Interviewer: A tyrosine in a surface loop marks this site on a bacterial thioredoxin-dependent peroxiredoxin, with a leucine and a proline nearby and an acidic patch further along.

The target sequence is MNKLKIGDLAPYFSLLNQHNEQISLQDFQGKKVLVYFYPKALTPGCTTQACQLRDNKTKFDNLNIIILGISPDSPSKLTNFMQKKNLNFILLSDEDHNVAEQFGVWGEKKFMGKTYNGIHRISFLIDETGKIEYIFEKFKTKDHHQVVLDYLNQ

The starting minibinder, 71 residues long, is DEALSKAEEKRVYNELRKFSRPELRKILAAARADAKRVNELMNGAKNPLPYFKIVNTLDQIRQILLRILRQ

Modelled complex:
């Protein structure tokens, strides 16, 4: 998988959301889109990150930003995540990590001396024409929302 | 853009369920590879619209395959 750069056309995709509806990236032409990847719904870090985005949704709406959260969770697990945490933005199911691979965020991770593949927490700001405007790689889950907002408000 | 209709999805689902699980995994791998190839072609194209339809269809087929494989 080639590493994406600022200015590249974002990989196009169409995925099921938490309501089993087909959502495509093209649906948001004319708006900026924050695509963020997370490994697993309802784990502590993923929950913190999602809840911070939820709590600041009005700020993103005022900036005309669409938020898409992508994980390998099934649509039904995303429904549960949304319901348990009262999430107010779109969650997308990438069960075979195909979209994560195309964005270059699926890769080697290590735990207790064993290697496995998984989702790296990387986020992409996609501009109104579908091109990568910025890539967010350095943040804590508790601060991710503010790192993005700081960029948007500069 | 134009993607598989609900009737077409049902037809594709019914045909794909006739395959064994190893065959379905091979078809899934091909659909995944094709989606990546089409995205690469789209980056070089003057008009991306035909490619959106192709990726939409491939993604729908992939989602049908994943649904069958979950069962």
């Amino acid at each position: 998988m080639n590493k994406l750069k600022i200015g590249d056309l974002a990989p196009y995709f169409s995925l099921l959301n938490q309501h089993n509806e087909q959502i495509s990236l093209q649906d948001f032409q004319g708006k900026k889109v924050l695509v963020y990847f997370y490994p697993k719904a309802l784990t502590p870090g993923c929950t913190t990150q999602a809840c911070q985005l939820r709590d600041n949704k009005t700020k993103f709406d005022n900036l005309n930003i669409i938020i898409l959260g992508i994980s390998p969770d099934s649509p039904s697990k995303l429904t549960n995540f949304m319901q348990k945490k009262n999430l107010n933005f779109i969650l997308l199911s990438d069960e075979d990590h195909n979209v994560a691979e195309q964005f270059g965020v699926w890769g080697e991770k290590k735990f207790m001396g064993k290697t496995y593949n998984g989702i790296h927490r990387i986020s992409f700001l996609i501009d109104e024409t579908g091109k990568i405007e910025y890539i967010f790689e350095k943040f804590k889950t508790k601060d991710h929302h503010q790192v993005v907002l700081d960029y948007l408000n500069q | 853009d134009e993607a598989l209709s609900k009737a077409e999805e049902k037809r594709v689902y019914n045909e794909l369920r006739k395959f064994s699980r190893p065959e379905l995994r091979k078809i899934l791998a091909a659909a995944r590879a094709d989606a990546k190839r089409v995205n690469e072609l789209m980056n070089g194209a003057k008009n991306p619209l035909p490619y959106f339809k192709i990726v939409n269809t491939l993604d729908q087929i992939r989602q049908i395959l994943l649904r069958i494989l979950r069962q």

How do they meet?

Designer: The binder's second and third helices gather around that tyrosine, target Y12, while binder R32, K36, R62 and R70 form salt bridges with the patch of target E95, D96 and E101. Every structure and binding outcome here is computed, and none is measured.

Interviewer: What does N56→D do, on the binder's third helix?

Designer: Predicted binding is essentially unchanged. The asparagine rests against target Y12 and hydrogen-bonds to it. Aspartate does the same and adds hydrogen bonds to target S14 and S24. The cost of partly burying a charge may offset those additions. The starting design remains the running best.

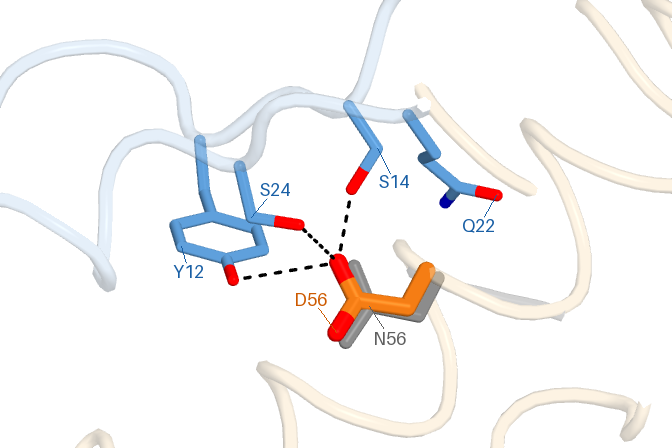
N56→D with target Y12, S14, Q22 and S24, showing the old side chain in gray, the new one in orange and target residues in blue. Only one of the repeated predictions is pictured each time, with dashes for its possible hydrogen bonds; the text follows the consensus of the predictions, so the two can differ.

Interviewer: And D1→T, in the loop that begins the binder?

Designer: Computed binding goes up, and T1 is carried forward. The aspartate has no stable contact, and threonine only grazes target S24 and D27. Removing a negative charge near D27 might help, but the contacts do little to explain the gain.

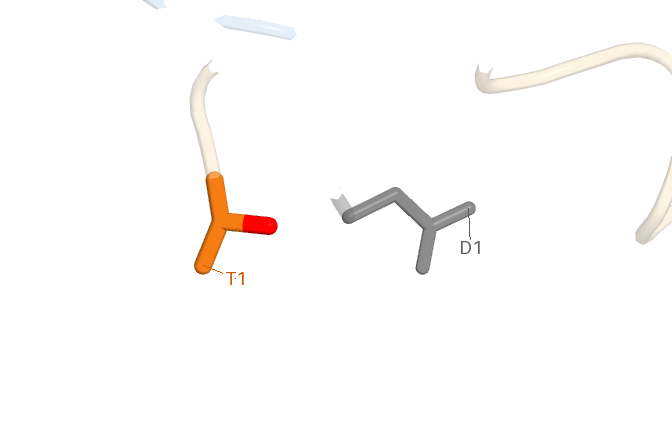
D1→T, with the old binder laid onto the new pose and no target residue close enough to draw.

Interviewer: How does the design fare with N43→Q, on the second helix?

Designer: The predicted effect is positive, so Q43 joins the running best. Asparagine hardly reaches target L9. Glutamine, longer by one methylene, lies against that leucine and hydrogen-bonds to its backbone, which suggests that the same amide works better with more reach. The gain comes even though binder Q63 loses its hydrogen bonds to target Q22 and the S14 backbone.

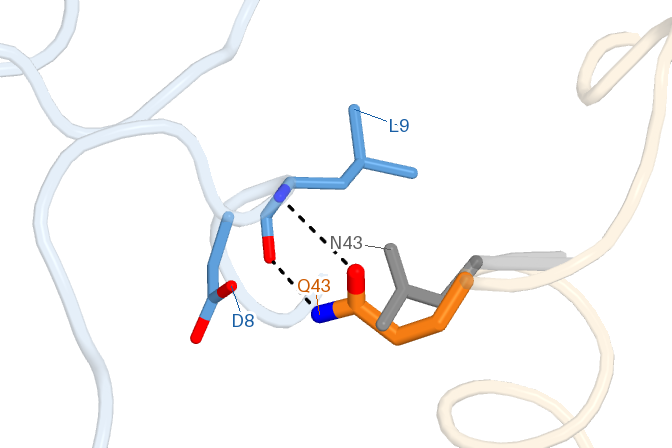
N43→Q beside target D8 and L9.

Interviewer: Back at the binder's tip, what about T1→G?

Designer: Computed binding stays about level. Threonine has no lasting contact in the running best, whereas the glycine backbone hydrogen-bonds to target D27. Meanwhile binder N56 loses a hydrogen bond to target S24 that it makes in the running best. A bond from a flexible chain end is probably worth little, and T1 stays.

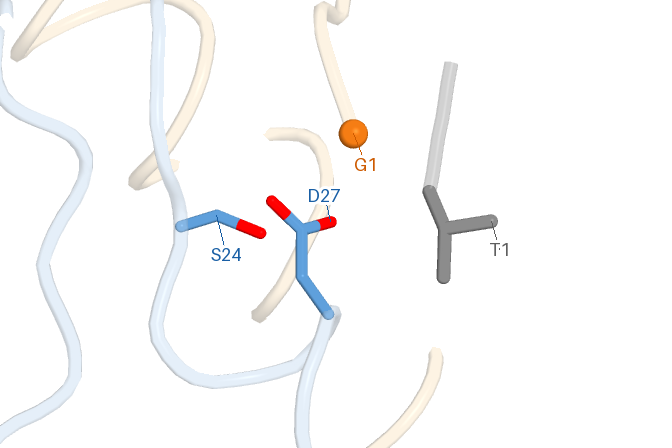
T1→G near target S24 and D27, with the old binder laid onto the new pose.

Interviewer: What happens with R32→N, on the second helix?

Designer: Predicted binding is greatly reduced. Arginine stretches along target D96 and N98, hydrogen-bonds to the D96 backbone and forms salt bridges with D96 and E101. Asparagine still touches N98 and hydrogen-bonds to D96, but the salt bridges vanish. Binder R62 also leaves target N98, and binder N56 loses its bond to target S24. A short, neutral amide seems to cover too little of this patch, so R32 is kept.

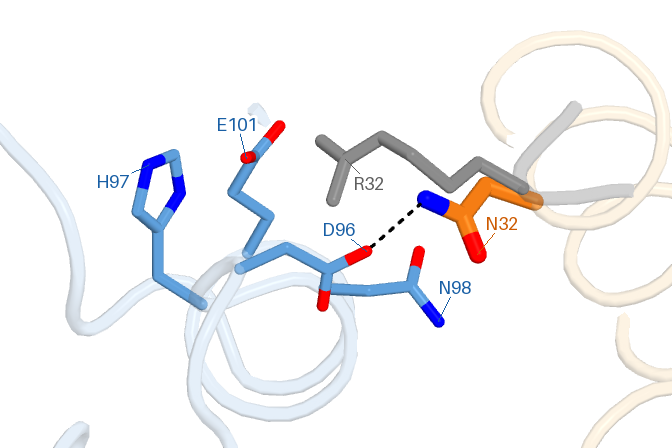
R32→N facing target D96, H97, N98 and E101.

Interviewer: Suppose the change is T1→N?

Designer: The predicted effect is neutral. Neither residue settles against the target. Since threonine, glycine and asparagine fare alike, the earlier gain may owe more to removing aspartate than to adding threonine. The running best keeps T1.

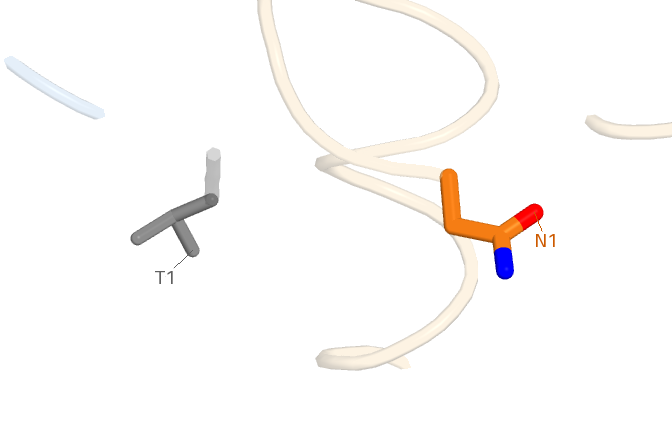
T1→N, with the old binder laid onto the new pose and no target residue near enough to show.

Interviewer: What comes of F52→T, on the third helix?

Designer: Predicted binding is about the same. Phenylalanine lies against target Y12 and Q26, while the smaller threonine reaches only Y12. Binder N56 also gives up its hydrogen bonds to target Y12 and S24. An aromatic ring appears dispensable here, but with nothing gained, F52 stays.

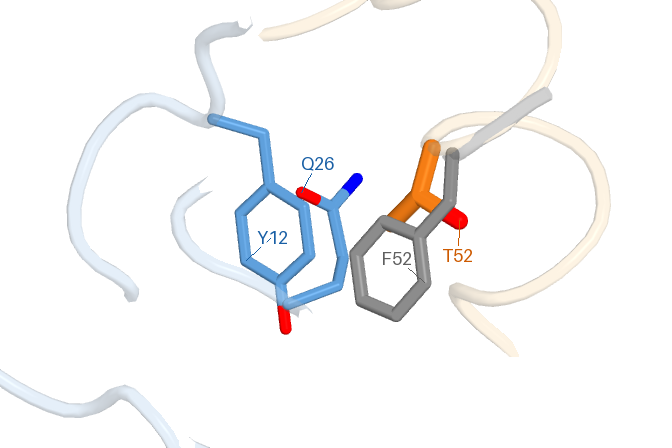
F52→T alongside target Y12 and Q26.

Interviewer: One turn along that helix, how about V55→I?

Designer: Computed binding hardly moves. Both branched hydrophobic side chains sit against target Y12, so there seems to be room for an extra carbon. Binder N39 stops packing against that tyrosine, and binder N56 loses its bond to target S24, at no clear net cost. V55 is retained.

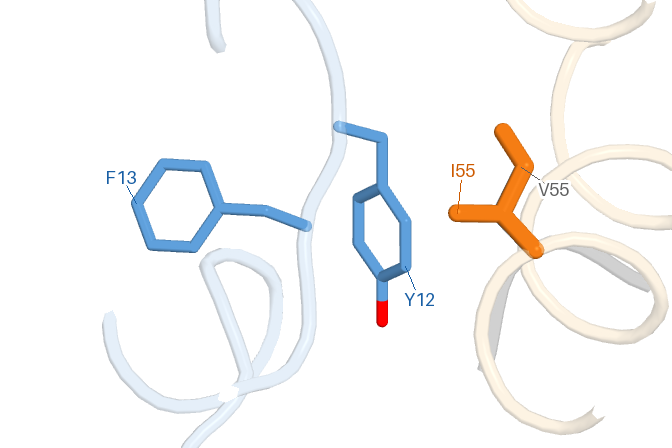
V55→I next to target Y12 and F13.

Interviewer: And V55→F at the same position?

Designer: Computed binding goes down sharply. Phenylalanine keeps valine's contact with target Y12 and extends to F13, but binder M42 comes away from target L9, and binder N56 again loses target S24. Given that isoleucine is tolerated, the likely trouble is a ring bulky enough to disturb the neighboring packing. Valine stays.

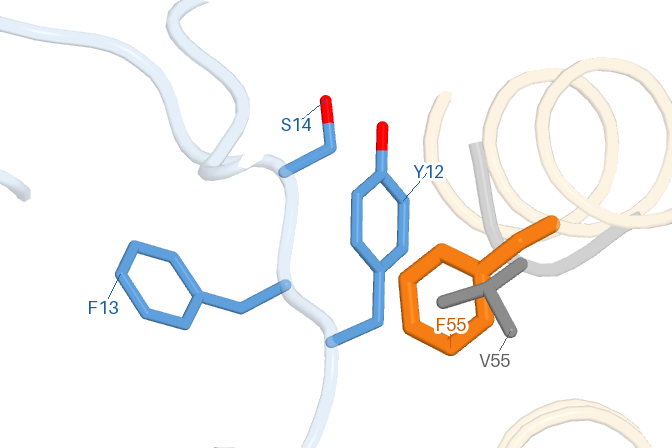
V55→F with target Y12, F13 and S14.

Interviewer: What does the neighboring change N56→Y give?

Designer: The predicted effect is strongly negative. Asparagine fits against target Y12 and hydrogen-bonds to it and to S24. With tyrosine, the binder cannot be placed reliably, so there are no new contacts to interpret. Because the similarly sized aspartate is tolerated, crowding is a reasonable guess. The running best is unaltered.

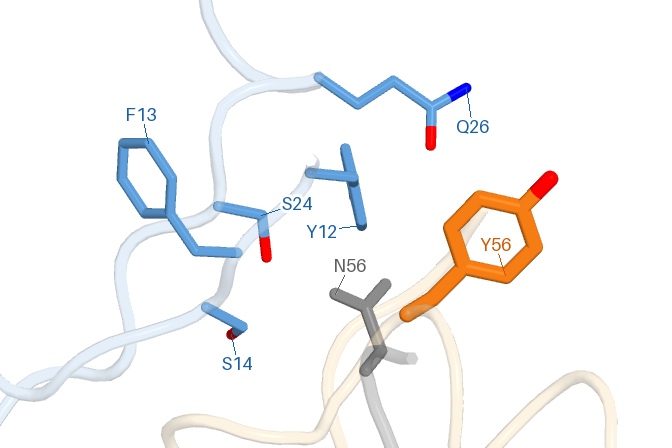
N56→Y laid onto the earlier design's pose, with target Y12, F13, S14, S24 and Q26.

Interviewer: On the second helix, what about Q43→W?

Designer: Predicted binding is reduced by a wide margin. Tryptophan still touches target L9 but lacks glutamine's hydrogen bond to its backbone. It spreads over target Y12, L25, Q26, Q29 and G130, bonds to the A10 backbone, and uses its own backbone to bond to Q26. These contacts belong to a different pose, however. The large ring probably fits only by displacing the binder from a better arrangement, and Q43 is kept.

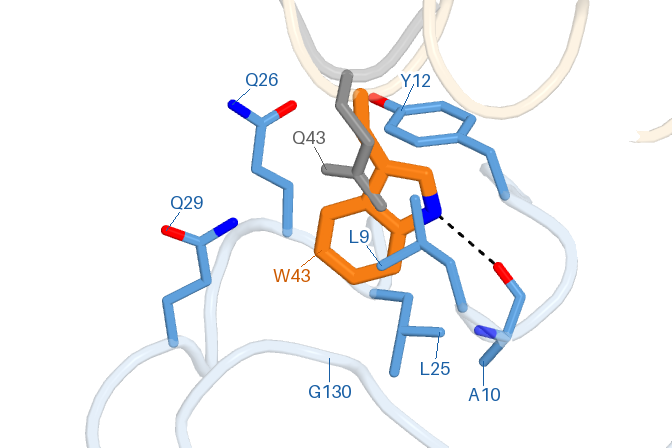
Q43→W among target L9, A10, Y12, L25, Q26, Q29 and G130, with the old binder laid onto the new pose.

Interviewer: What if a design combines N39→V on the second helix with F52→M on the third?

Designer: Computed binding goes down, and neither change is kept. Binder N39 nestles against target P11 and Y12, hydrogen-bonding to the Y12 backbone and to Q102. Valine touches P11 and Q102 but has no polar group for those bonds. Methionine preserves phenylalanine's contacts with target Y12 and Q26. Elsewhere, binder M42 loses target L9 and binder N56 loses target S24. The missing amide is the likelier cause, though this pair cannot separate the effects.

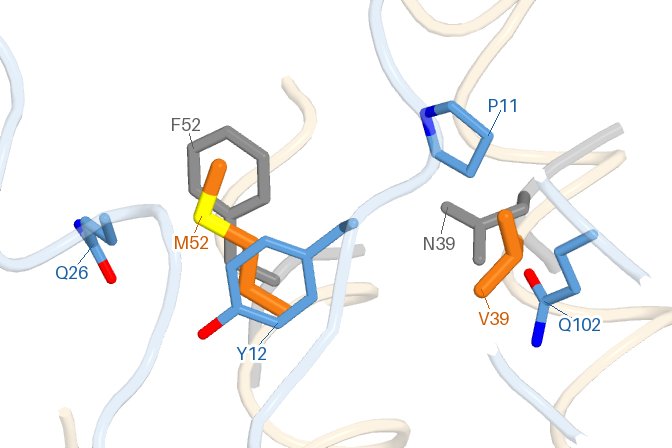
N39→V and F52→M with target P11, Y12, Q26 and Q102.

Interviewer: How does R32→F compare with the running best?

Designer: Predicted binding is roughly unchanged. Arginine's salt bridges go, but the ring lies across target D96, H97, N98 and E101, and the new residue's backbone hydrogen-bonds to N98. Binder Q63 regains its bonds to target S14 and Q22, and binder N39 adds packing against target Q102, while binder N56 loses its hydrogen bonds. Set beside the asparagine result, this suggests that broad coverage can substitute for charge pairing. R32 remains.

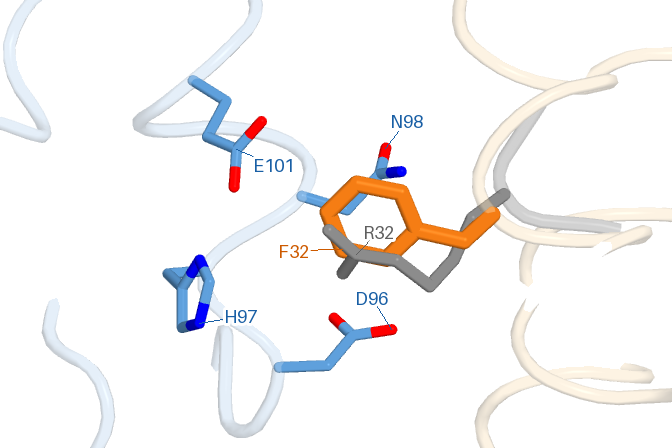
R32→F against target D96, H97, N98 and E101.

Interviewer: What about E2→P in the opening loop, together with N56→G on the third helix?

Designer: Predicted binding is greatly improved, and both changes enter the running best. Glutamate has no persistent contact, whereas proline rests on target Q22. Glycine gives up asparagine's hydrogen bonds and only brushes target Y12 and S14, while binder Q63 recovers its bonds to target Q22 and the S14 backbone. Proline may steady the loop, and glycine may let the helix settle closer. Neither change appears alone, so the credit belongs to the pair.

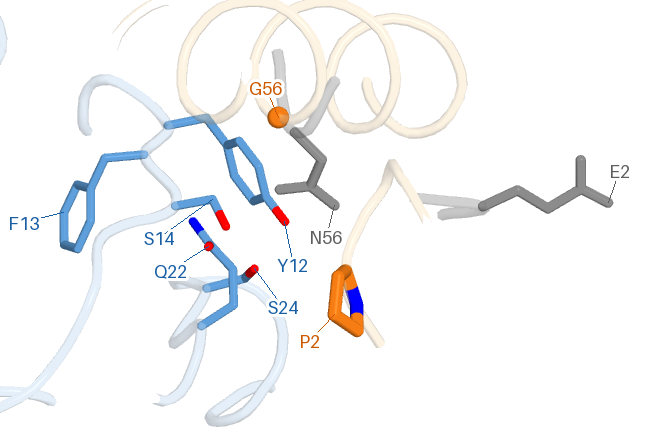
N56→G and E2→P with target Y12, F13, S14, Q22 and S24.

Interviewer: From that design, what does N39→I do?

Designer: Computed binding goes down steeply. Like valine, isoleucine touches target P11 and Q102 but loses the packing against Y12 and the hydrogen bonds to its backbone and to Q102. Binder K36 also parts from target E101, breaking their salt bridge. This change stands alone, making it better evidence that the spot needs a polar side chain to satisfy the target's polar groups. N39 stays.

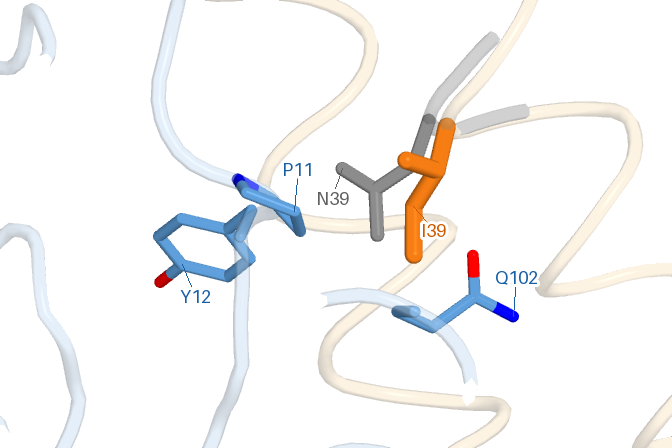
N39→I beside target P11, Y12 and Q102.

Interviewer: And N39→W?

Designer: The predicted effect is negative and large, with no dependable pose for the binder. Tryptophan is presumably too big for the space asparagine occupies by target P11 and Y12, and it cannot both donate and accept hydrogen bonds as an amide does. The change is dropped.

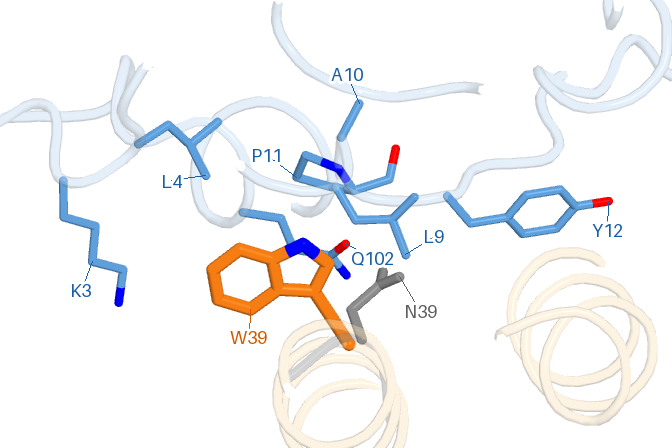
N39→W with target K3, L4, L9, A10, P11, Y12 and Q102.

Interviewer: What happens when N39→W comes with Q60→N, on the third helix?

Designer: Predicted binding is again far reduced from the running best, and the binder's placement is uncertain. The design replaces the hydrogen-bonding N39 and shortens binder Q60, which otherwise lies against target Q22. Tryptophan alone already brings a large drop, so this says little about Q60→N. Neither is carried forward.

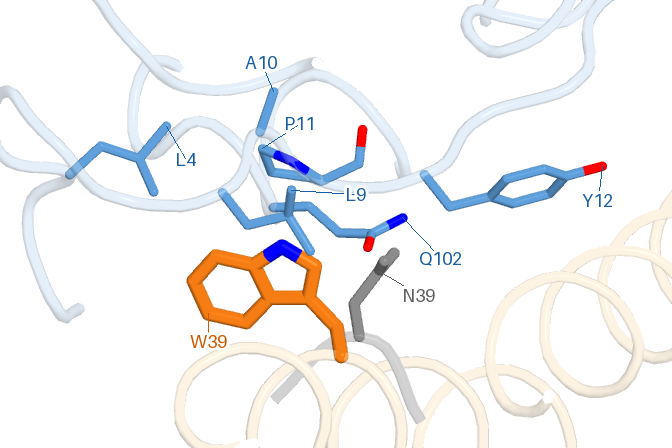
N39→W in the paired design, with target L4, L9, A10, P11, Y12 and Q102.

Interviewer: Which design is best overall?

Designer: The one carrying D1→T, E2→P, N43→Q and N56→G. Its predicted binding is greatly improved over the start, and its interface is modelled with confidence.

Its sequence is TPALSKAEEKRVYNELRKFSRPELRKILAAARADAKRVNELMQGAKNPLPYFKIVGTLDQIRQILLRILRQ

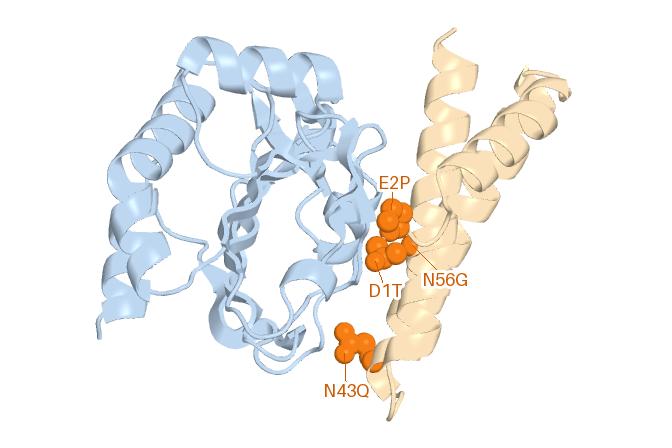
The whole final complex, with the target in pale blue, the binder in pale orange and side chains that differ from the start as orange spheres.

Interviewer: So what does this target want from a binder?

Designer: The predictions favor polar side chains that reach the target's backbone: binder N39 to target Y12, binder Q43 to target L9, and binder D59 and Q63 to target S14. Binder M42, F52 and V55 supply packing around the tyrosine, with valine or isoleucine suiting position 55 and threonine tolerated at 52. At the acidic patch, they favor a large side chain at binder position 32, either arginine or phenylalanine, alongside salt bridges from binder K36, R62 and R70, whose individual worth is untested. They also favor an uncharged side chain at binder position 1, and proline at 2 paired with glycine at 56. They argue against hydrophobic replacements for binder N39, a short amide at 32, and bulky rings at 39, 43, 55 or 56, even when a ring touches more of the target.